Student: The site on the delta subunit of retinal rod cGMP phosphodiesterase offers an exposed strand edge beside hydrophobic and acidic side chains. How can a 70-residue minibinder satisfy backbone hydrogen bonds, greasy surface and charge together?

The target is: MSAKDERAKEILRGFKLNWMNLRDAETGKILWQGTEDLSVPGVEHEARVPKKILKCKAVSRELNFSSAEQMEKFRLEQKVYFKGQCLEEWFFEFGFVIPNSTNTWQSLIEAAPESQMMPASVLTGNVIIETKFFDDDLLVSTSRVRLFYV

The starting binder is: ERRYVEYISIDLDEDDDFIYLYIDILYERGGGDREYDRQTYEVDSRKSERVLELVREAIRRALERARVRQ

Here is the predicted structure of the unmutated complex.
Amino acid sequence: MSAKDERAKEILRGFKLNWMNLRDAETGKILWQGTEDLSVPGVEHEARVPKKILKCKAVSRELNFSSAEQMEKFRLEQKVYFKGQCLEEWFFEFGFVIPNSTNTWQSLIEAAPESQMMPASVLTGNVIIETKFFDDDLLVSTSRVRLFYV
Amino acid sequence: ERRYVEYISIDLDEDDDFIYLYIDILYERGGGDREYDRQTYEVDSRKSERVLELVREAIRRALERARVRQ
């Protein structure tokens, strides 16, 4: 096992996603809330989100996480898959992470134009959000969440 | 698509046990479209011997990140 692999495991071991909110960016209303650590690799997580989220032009995401390890450039690469086809890719950068800190990270997620969106009945159960967690170029973990629109 | 920084706001606060760092970056993509990125750090000062140095480094990195995205 390489030194990079050991470092990735060390970072992952000390990392916890404590909670996450999704808000309508226009109104500020919470659309979805969760305290499960959706960043845990090796399992397919599930999340049930209200179907009205598909009509939001933008969603504000608040992530609260703790990290025992320092990170130089914490960032996420996220792909949205529908039945295995990648529809979108998003990039988010937090940056420097102080060791033994708990952090809140608010980011704006713009939804695809409404004319390009499939109805909730087609999407539900068929959308996977794949998240790759990096410290700079070091892949720390890959997690997957299956979405249900309710 | 590249975006430019409209502003960056950095604030510090503290209590007996924690240092709080707030970093707000507002990006503009032209045409009035905006992207907002807000970060808060809650750092347990009792667990870090170098907490002020680490806070300063976090600030420096945020400023660097803002410049690169212009």
């Amino acid at each position: 096992m390489s030194a990079k692999d050991e470092r990735a495991k060390e970072i992952l071991r000390g990392f916890k996603l404590n909670w996450m909110n999704l808000r309508d960016a226009e109104t500020g209303k919470i659309l979805w809330q969760g305290t499960e650590d959706l960043s845990v690799p090796g399992v397919e997580h599930e999340a049930r989100v209200p179907k009205k989220i598909l009509k939001c032009k933008a969603v504000s995401r608040e992530l609260n996480f703790s990290s025992a390890e320092q990170m130089e450039k914490f960032r996420l690469e996220q792909k949205v898959y529908f039945k295995g086809q990648c529809l979108e890719e998003w990039f988010f950068e937090f940056g420097f992470v102080i060791p033994n800190s708990t952090n809140t990270w608010q980011s704006l997620i713009e939804a695809a134009p409404e004319s390009q969106m499939m109805p909730a009945s087609v999407l539900t159960g068929n959308v996977i959000i794949e998240t790759k967690f990096f410290d700079d170029d070091l892949l720390v973990s890959t997690s997957r969440v299956r979405l249900f629109y309710v | 698509e590249r975006r430019y920084v409209e502003y960056i706001s950095i604030d510090l606060d503290e209590d007996d046990d924690f240092i709080y760092l707030y970093i707000d970056i507002l990006y503009e993509r032209g045409g009035g479209d905006r992207e907002y990125d807000r970060q808060t750090y809650e750092v347990d000062s009792r667990k870090s011997e170098r907490v002020l140095e680490l806070v300063r480094e976090a600030i420096r990195r945020a400023l660097e990140r803002a410049r690169v995205r212009q």

Tutor: The binder lays its third strand along the target's Thr102 to Gln106, while its helix covers the target's Phe96 and Ile98. Every structure and binding effect here is computed rather than measured. Each variant is compared with the parent, the best design so far.

Student: Is E42D a gain-of-affinity mutation?

Tutor: No, it reduces predicted affinity. On the binder's third strand, Asp42 keeps the backbone hydrogen bond that glutamate makes with target Thr102 and adds some packing there, so the contacts don't explain the loss.

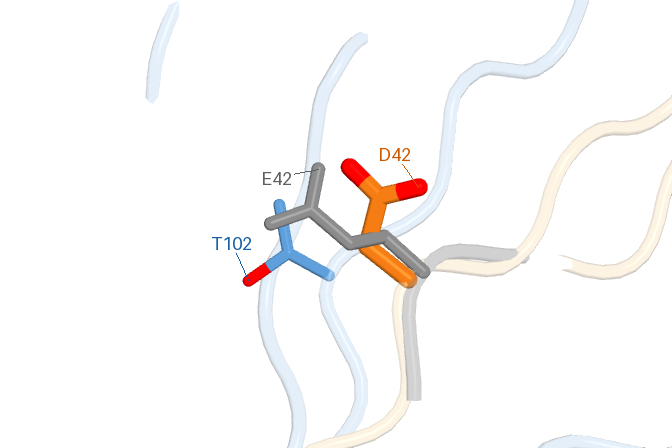
E42D beside target Thr102, with the old side chain gray, the new one orange and target residues blue. These views use one predicted model apiece and draw its polar contacts as dashes; the discussion ignores those that don't recur across predictions.

Student: Say whether Q39L raises binding.

Tutor: It does in the prediction, and Leu39 joins the parent. This strand position trades a hydrogen bond to target Phe94's backbone for packing against both Phe94 and Trp105, which probably suits those aromatic rings better. Binder Tyr36 also gains a hydrogen bond to target Gln106.

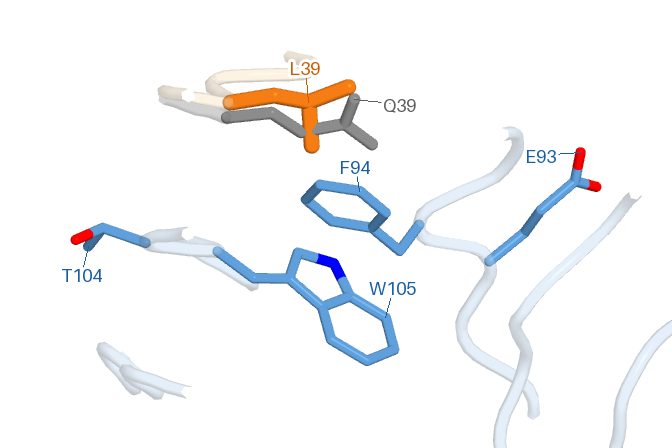
Q39L among target Glu93, Phe94, Thr104 and Trp105.

Student: Is R61M/R65Y likely to hurt the interaction?

Tutor: Yes, it is expected to hurt badly. The two helix arginines form salt bridges and backbone-directed hydrogen bonds at target Glu72 and Glu93. Their replacements keep only packing, against target Phe96 and Glu93. Lost charge pairing is a plausible cause, though the two effects aren't separated.

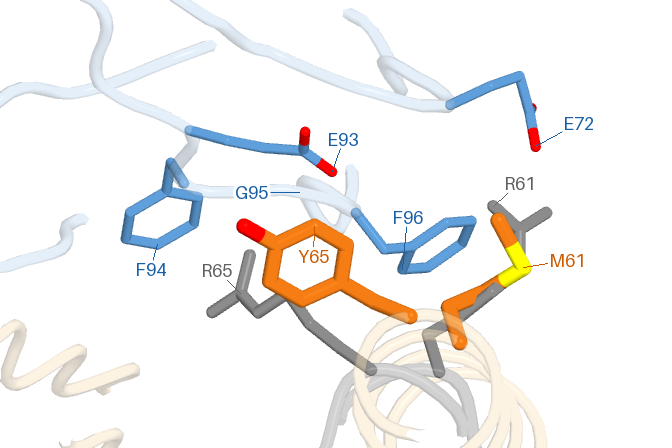
R61M/R65Y near target Glu72, Glu93 and Phe96.

Student: Should R61Y be avoided?

Tutor: Yes, predicted binding drops steeply. Tyrosine cannot replace binder Arg61's salt bridge to target Glu72, which may be why. The variant has no reliable modelled placement, so its contacts are unknown.

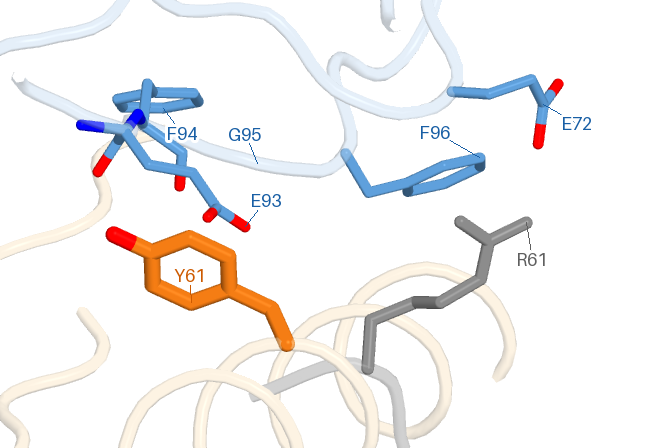
R61Y overlaid on the parent's pose, near target Glu72 and Phe96.

Student: What happens to affinity when V43R/D44Y is introduced?

Tutor: Predicted affinity falls sharply. In the binder's strand, Val43 rests against target Ile98, and Asp44 has no lasting contact. Arg43 merely grazes target Thr102, and Tyr44 target Ser101. Losing the hydrophobic contact may matter, but either mutation could contribute.

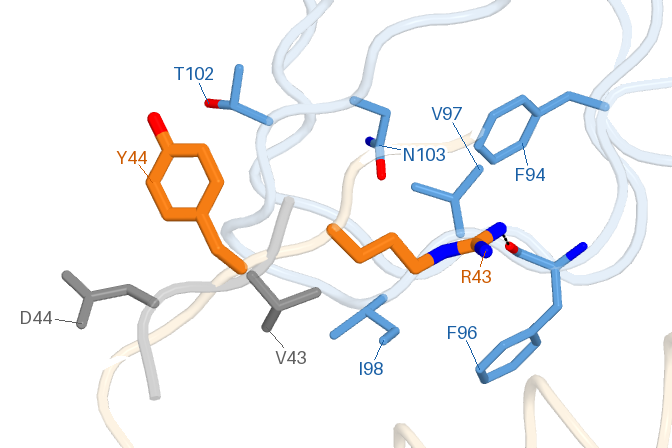
V43R/D44Y with the parent overlaid on the new pose, near target Ile98 and Thr102.

Student: Does L39H make this a better binder?

Tutor: No, a far worse one, by prediction. Histidine hydrogen-bonds to target Phe94's backbone but gives up leucine's contact with Trp105, and binder Arg65 loses its salt bridge to target Glu93. Nonpolar packing again seems worth more here than a hydrogen bond.

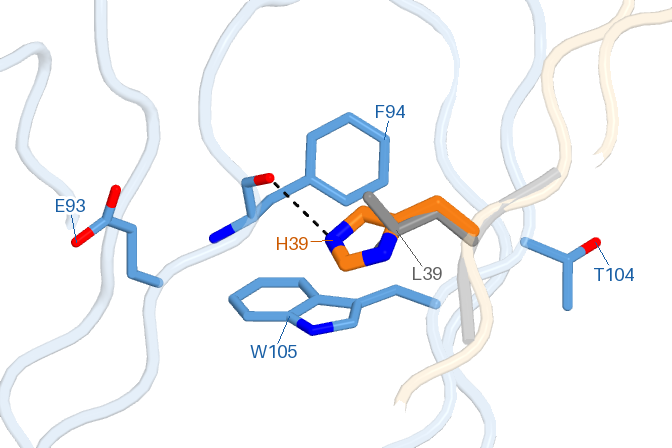
L39H beside target Glu93, Phe94 and Trp105.

Student: Is L39F/A58L a gain-of-affinity pair?

Tutor: No, it greatly reduces computed affinity. Binder Phe39 hardly reaches target Phe94, while helix residue Leu58 touches target Phe96 and Ile98, as alanine does. Binder Tyr41 loses its hydrogen bond to Phe96 and its contact with Ile98. Extra bulk at either position may disturb the fit.

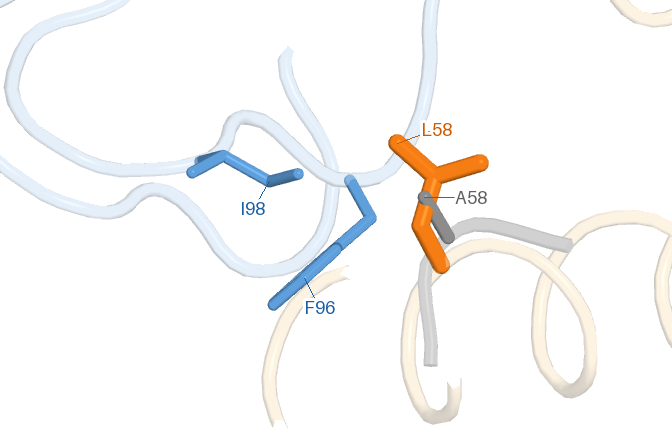
A58L, from L39F/A58L, against target Phe96 and Ile98.

Student: Say whether Y41F/A58G raises binding.

Tutor: It doesn't; it lowers predicted binding severely, leaving no trustworthy pose. The binder loses both the Tyr41 hydroxyl, which can bond to target Phe96's backbone, and the Ala58 methyl that meets Phe96 and Ile98. Glycine may also loosen the helix.

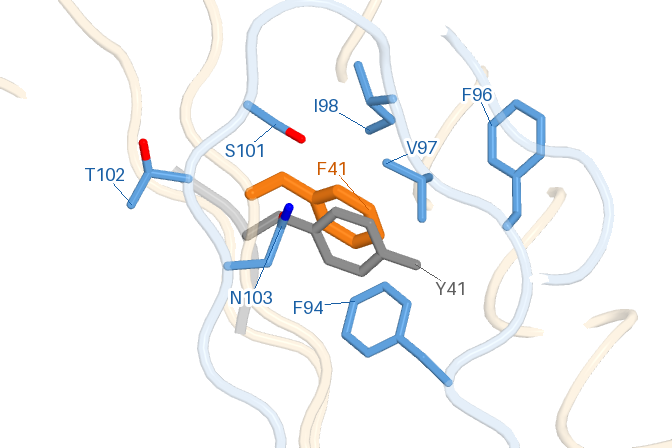
Y41F, from Y41F/A58G, overlaid on the parent's pose near target Phe94, Phe96 and Ile98.

Student: Is T40I/S48N likely to hurt the interaction?

Tutor: No, it is predicted to help, and both mutations join Leu39 in the parent. Binder Ile40 keeps threonine's backbone pairing with target Thr104 and adds packing against it. Binder loop position 48 has no stable contact either way. That points to isoleucine, a good strand former, though no variant isolates it.

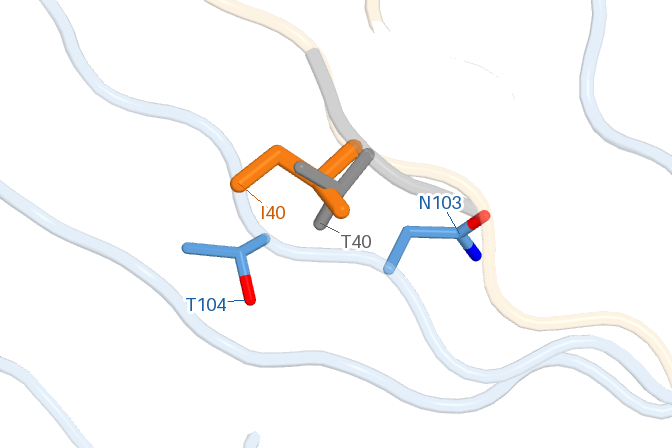
T40I, from T40I/S48N, beside target Asn103 and Thr104.

Student: Should E42Y be avoided?

Tutor: Not necessarily; it's about neutral in the prediction, and the parent keeps Glu42. Tyrosine preserves the backbone bond to target Thr102 and adds packing against Thr102 and Asn103. As with aspartate, more contact here brings no gain.

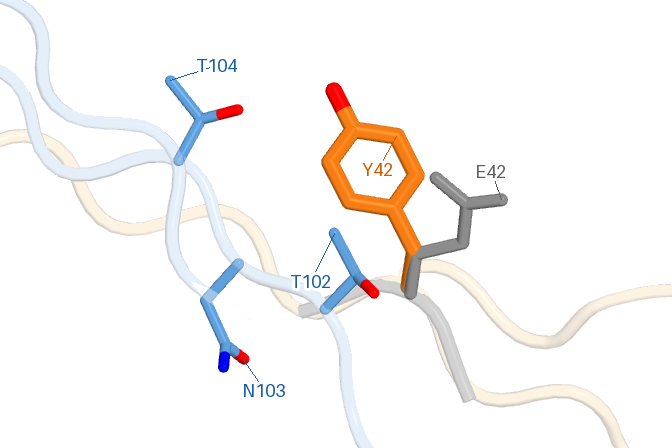
E42Y along target Thr102, Asn103 and Thr104.

Student: What happens to affinity with Y36E/L54D?

Tutor: Modelled affinity falls. Binder Glu36 retains backbone pairing with target Leu108 but loses tyrosine's packing on Gln106 and Leu108 and its hydrogen bond to Gln106. On the helix, Asp54 takes leucine's place against target Ile98 and Pro99, probably poor surroundings for a charge. Binder Asp37 also loses its bond to target Trp105.

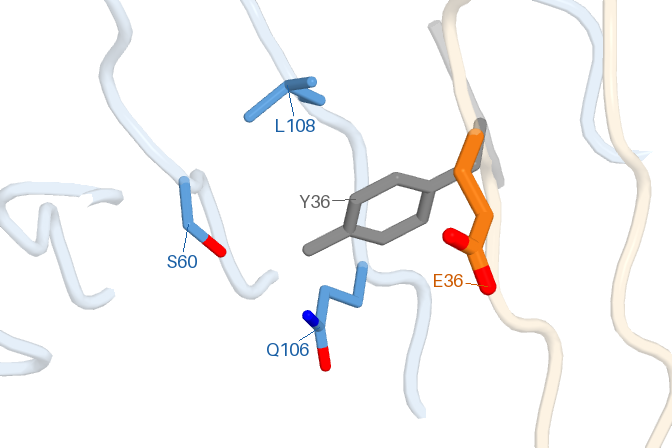
Y36E, from Y36E/L54D, near target Ser60, Gln106 and Leu108.

Student: Does R65L make this a better binder?

Tutor: No, a worse one is predicted. Binder Arg65 pairs with target Glu93's charge and hydrogen-bonds to the backbone of Glu93 and Phe94, whereas leucine makes no persistent contact. The position seems to need a long, positive donor. Binder Tyr36 also lets go of target Gln106.

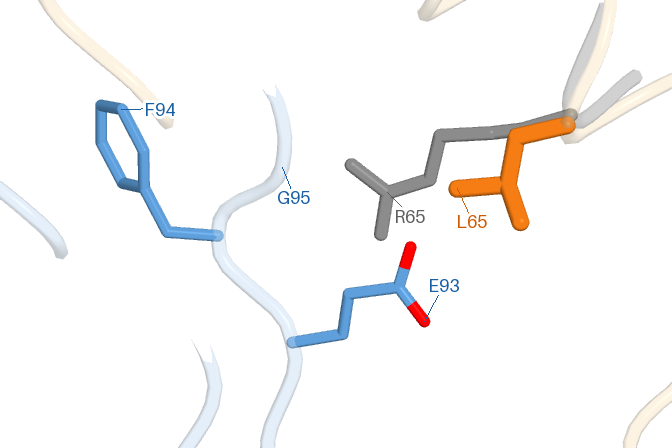
R65L opposite target Glu93, Phe94 and Gly95.

Student: Is D37E/K47V a gain-of-affinity pair?

Tutor: No, it reduces predicted affinity. Strand residue Asp37 hydrogen-bonds to target Trp105 and Ser107, while glutamate only leans on Ser107, perhaps being too long. Binder Tyr36 loses target Gln106 too. Neither lysine nor valine at loop position 47 holds a steady contact, though an indirect effect is possible.

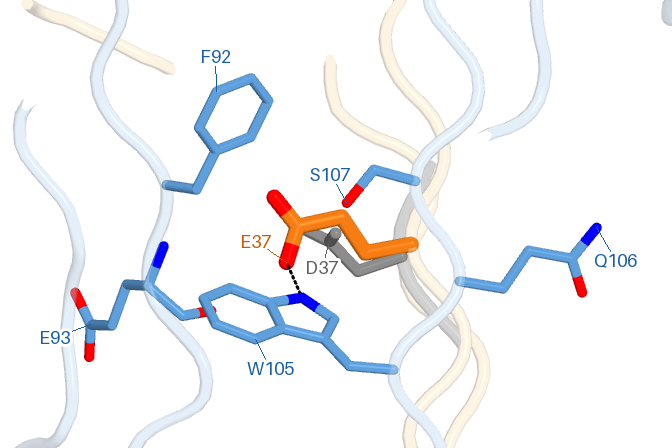
D37E, from D37E/K47V, near target Trp105, Gln106 and Ser107.

Student: Say whether Y41F/R65N raises binding.

Tutor: It doesn't; computed binding is much lower. Binder Phe41 still meets target Phe94 and Ile98 but loses both packing and hydrogen bonding with Phe96. Asn65 only brushes target Glu93, and a new salt bridge there from binder Arg69 doesn't compensate. Both mutations may contribute.

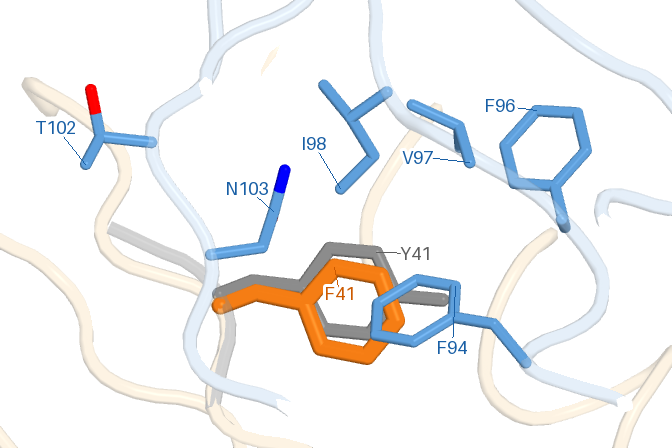
Y41F, from Y41F/R65N, among target Phe94, Phe96 and Ile98.

Student: Is L39Y likely to hurt the interaction?

Tutor: Yes, it is expected to. Tyrosine keeps leucine's contacts with target Phe94 and Trp105 and bonds to Glu93's backbone. However, binder Tyr36 loses target Gln106, and binder Glu35 replaces Asp33 near the like-charged target Glu110. The larger ring may shift the strand.

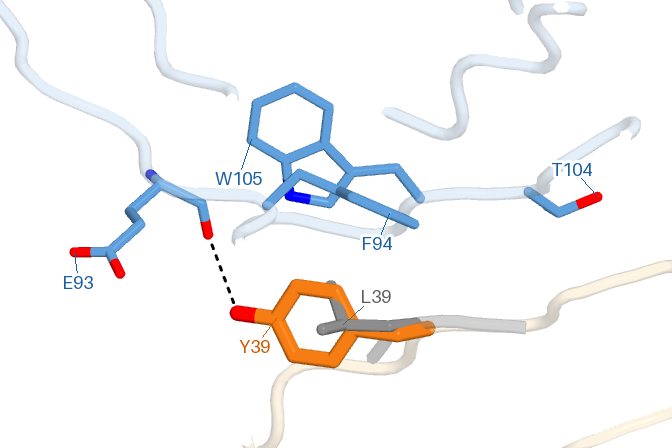
L39Y beside target Glu93, Phe94 and Trp105.

Student: Should E1R/R61K be avoided?

Tutor: Not necessarily; predicted binding is about the same, so the parent stays. Lys61 loses arginine's hydrogen bond to target Glu72's backbone but keeps the salt bridge and the packing on Phe96, suggesting that charge matters more. At the binder's tip, Arg1 skims target Phe91, where glutamate has no regular contact.

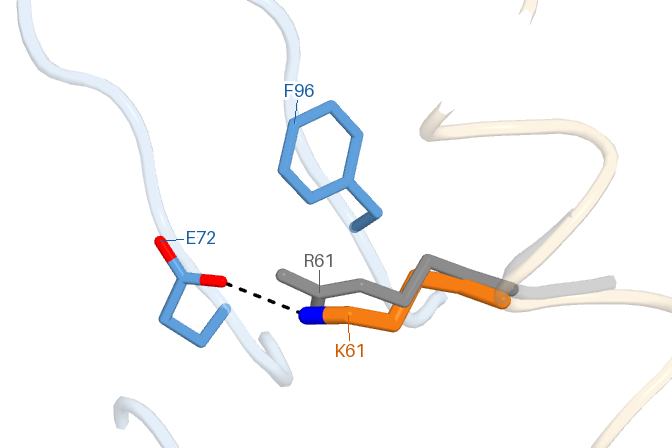
R61K, from E1R/R61K, beside target Glu72 and Phe96.

Student: Which design comes out best?

Tutor: The one carrying Q39L/T40I/S48N, which has a confidently modelled interface and is predicted to bind far better than the start.

Its sequence is: ERRYVEYISIDLDEDDDFIYLYIDILYERGGGDREYDRLIYEVDSRKNERVLELVREAIRRALERARVRQ

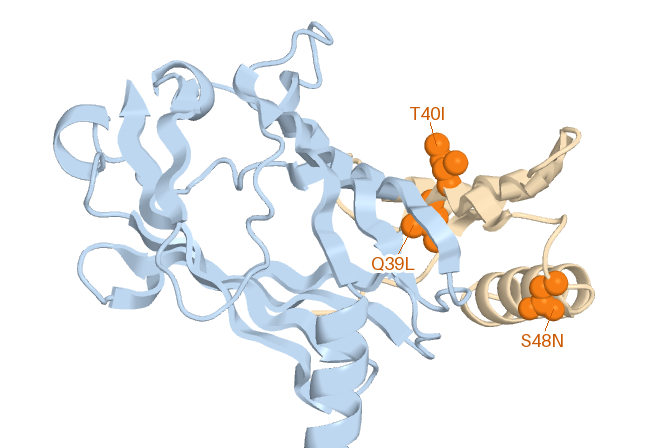
The final complex, with the target pale blue, the binder pale orange and the Q39L/T40I/S48N side chains as orange spheres.

Student: What does this target want from a binder?

Tutor: The predictions favor a strand paired with the target's Thr102 to Leu108, carrying leucine at 39 against target Phe94 and Trp105, and probably isoleucine at 40. They also favor long, positive helix side chains facing target Glu72 and Glu93: arginine or lysine at 61, and arginine at 65.

Paired mutations suggest, less firmly, keeping the binder's Tyr36, Asp37 and Tyr41 for their hydrogen bonds, and Val43, Leu54 and the small Ala58 against the target's hydrophobic patch. The predictions argue against polar or aromatic residues at 39, aspartate at 42, uncharged residues at 61 or 65, and probably charges facing target Ile98.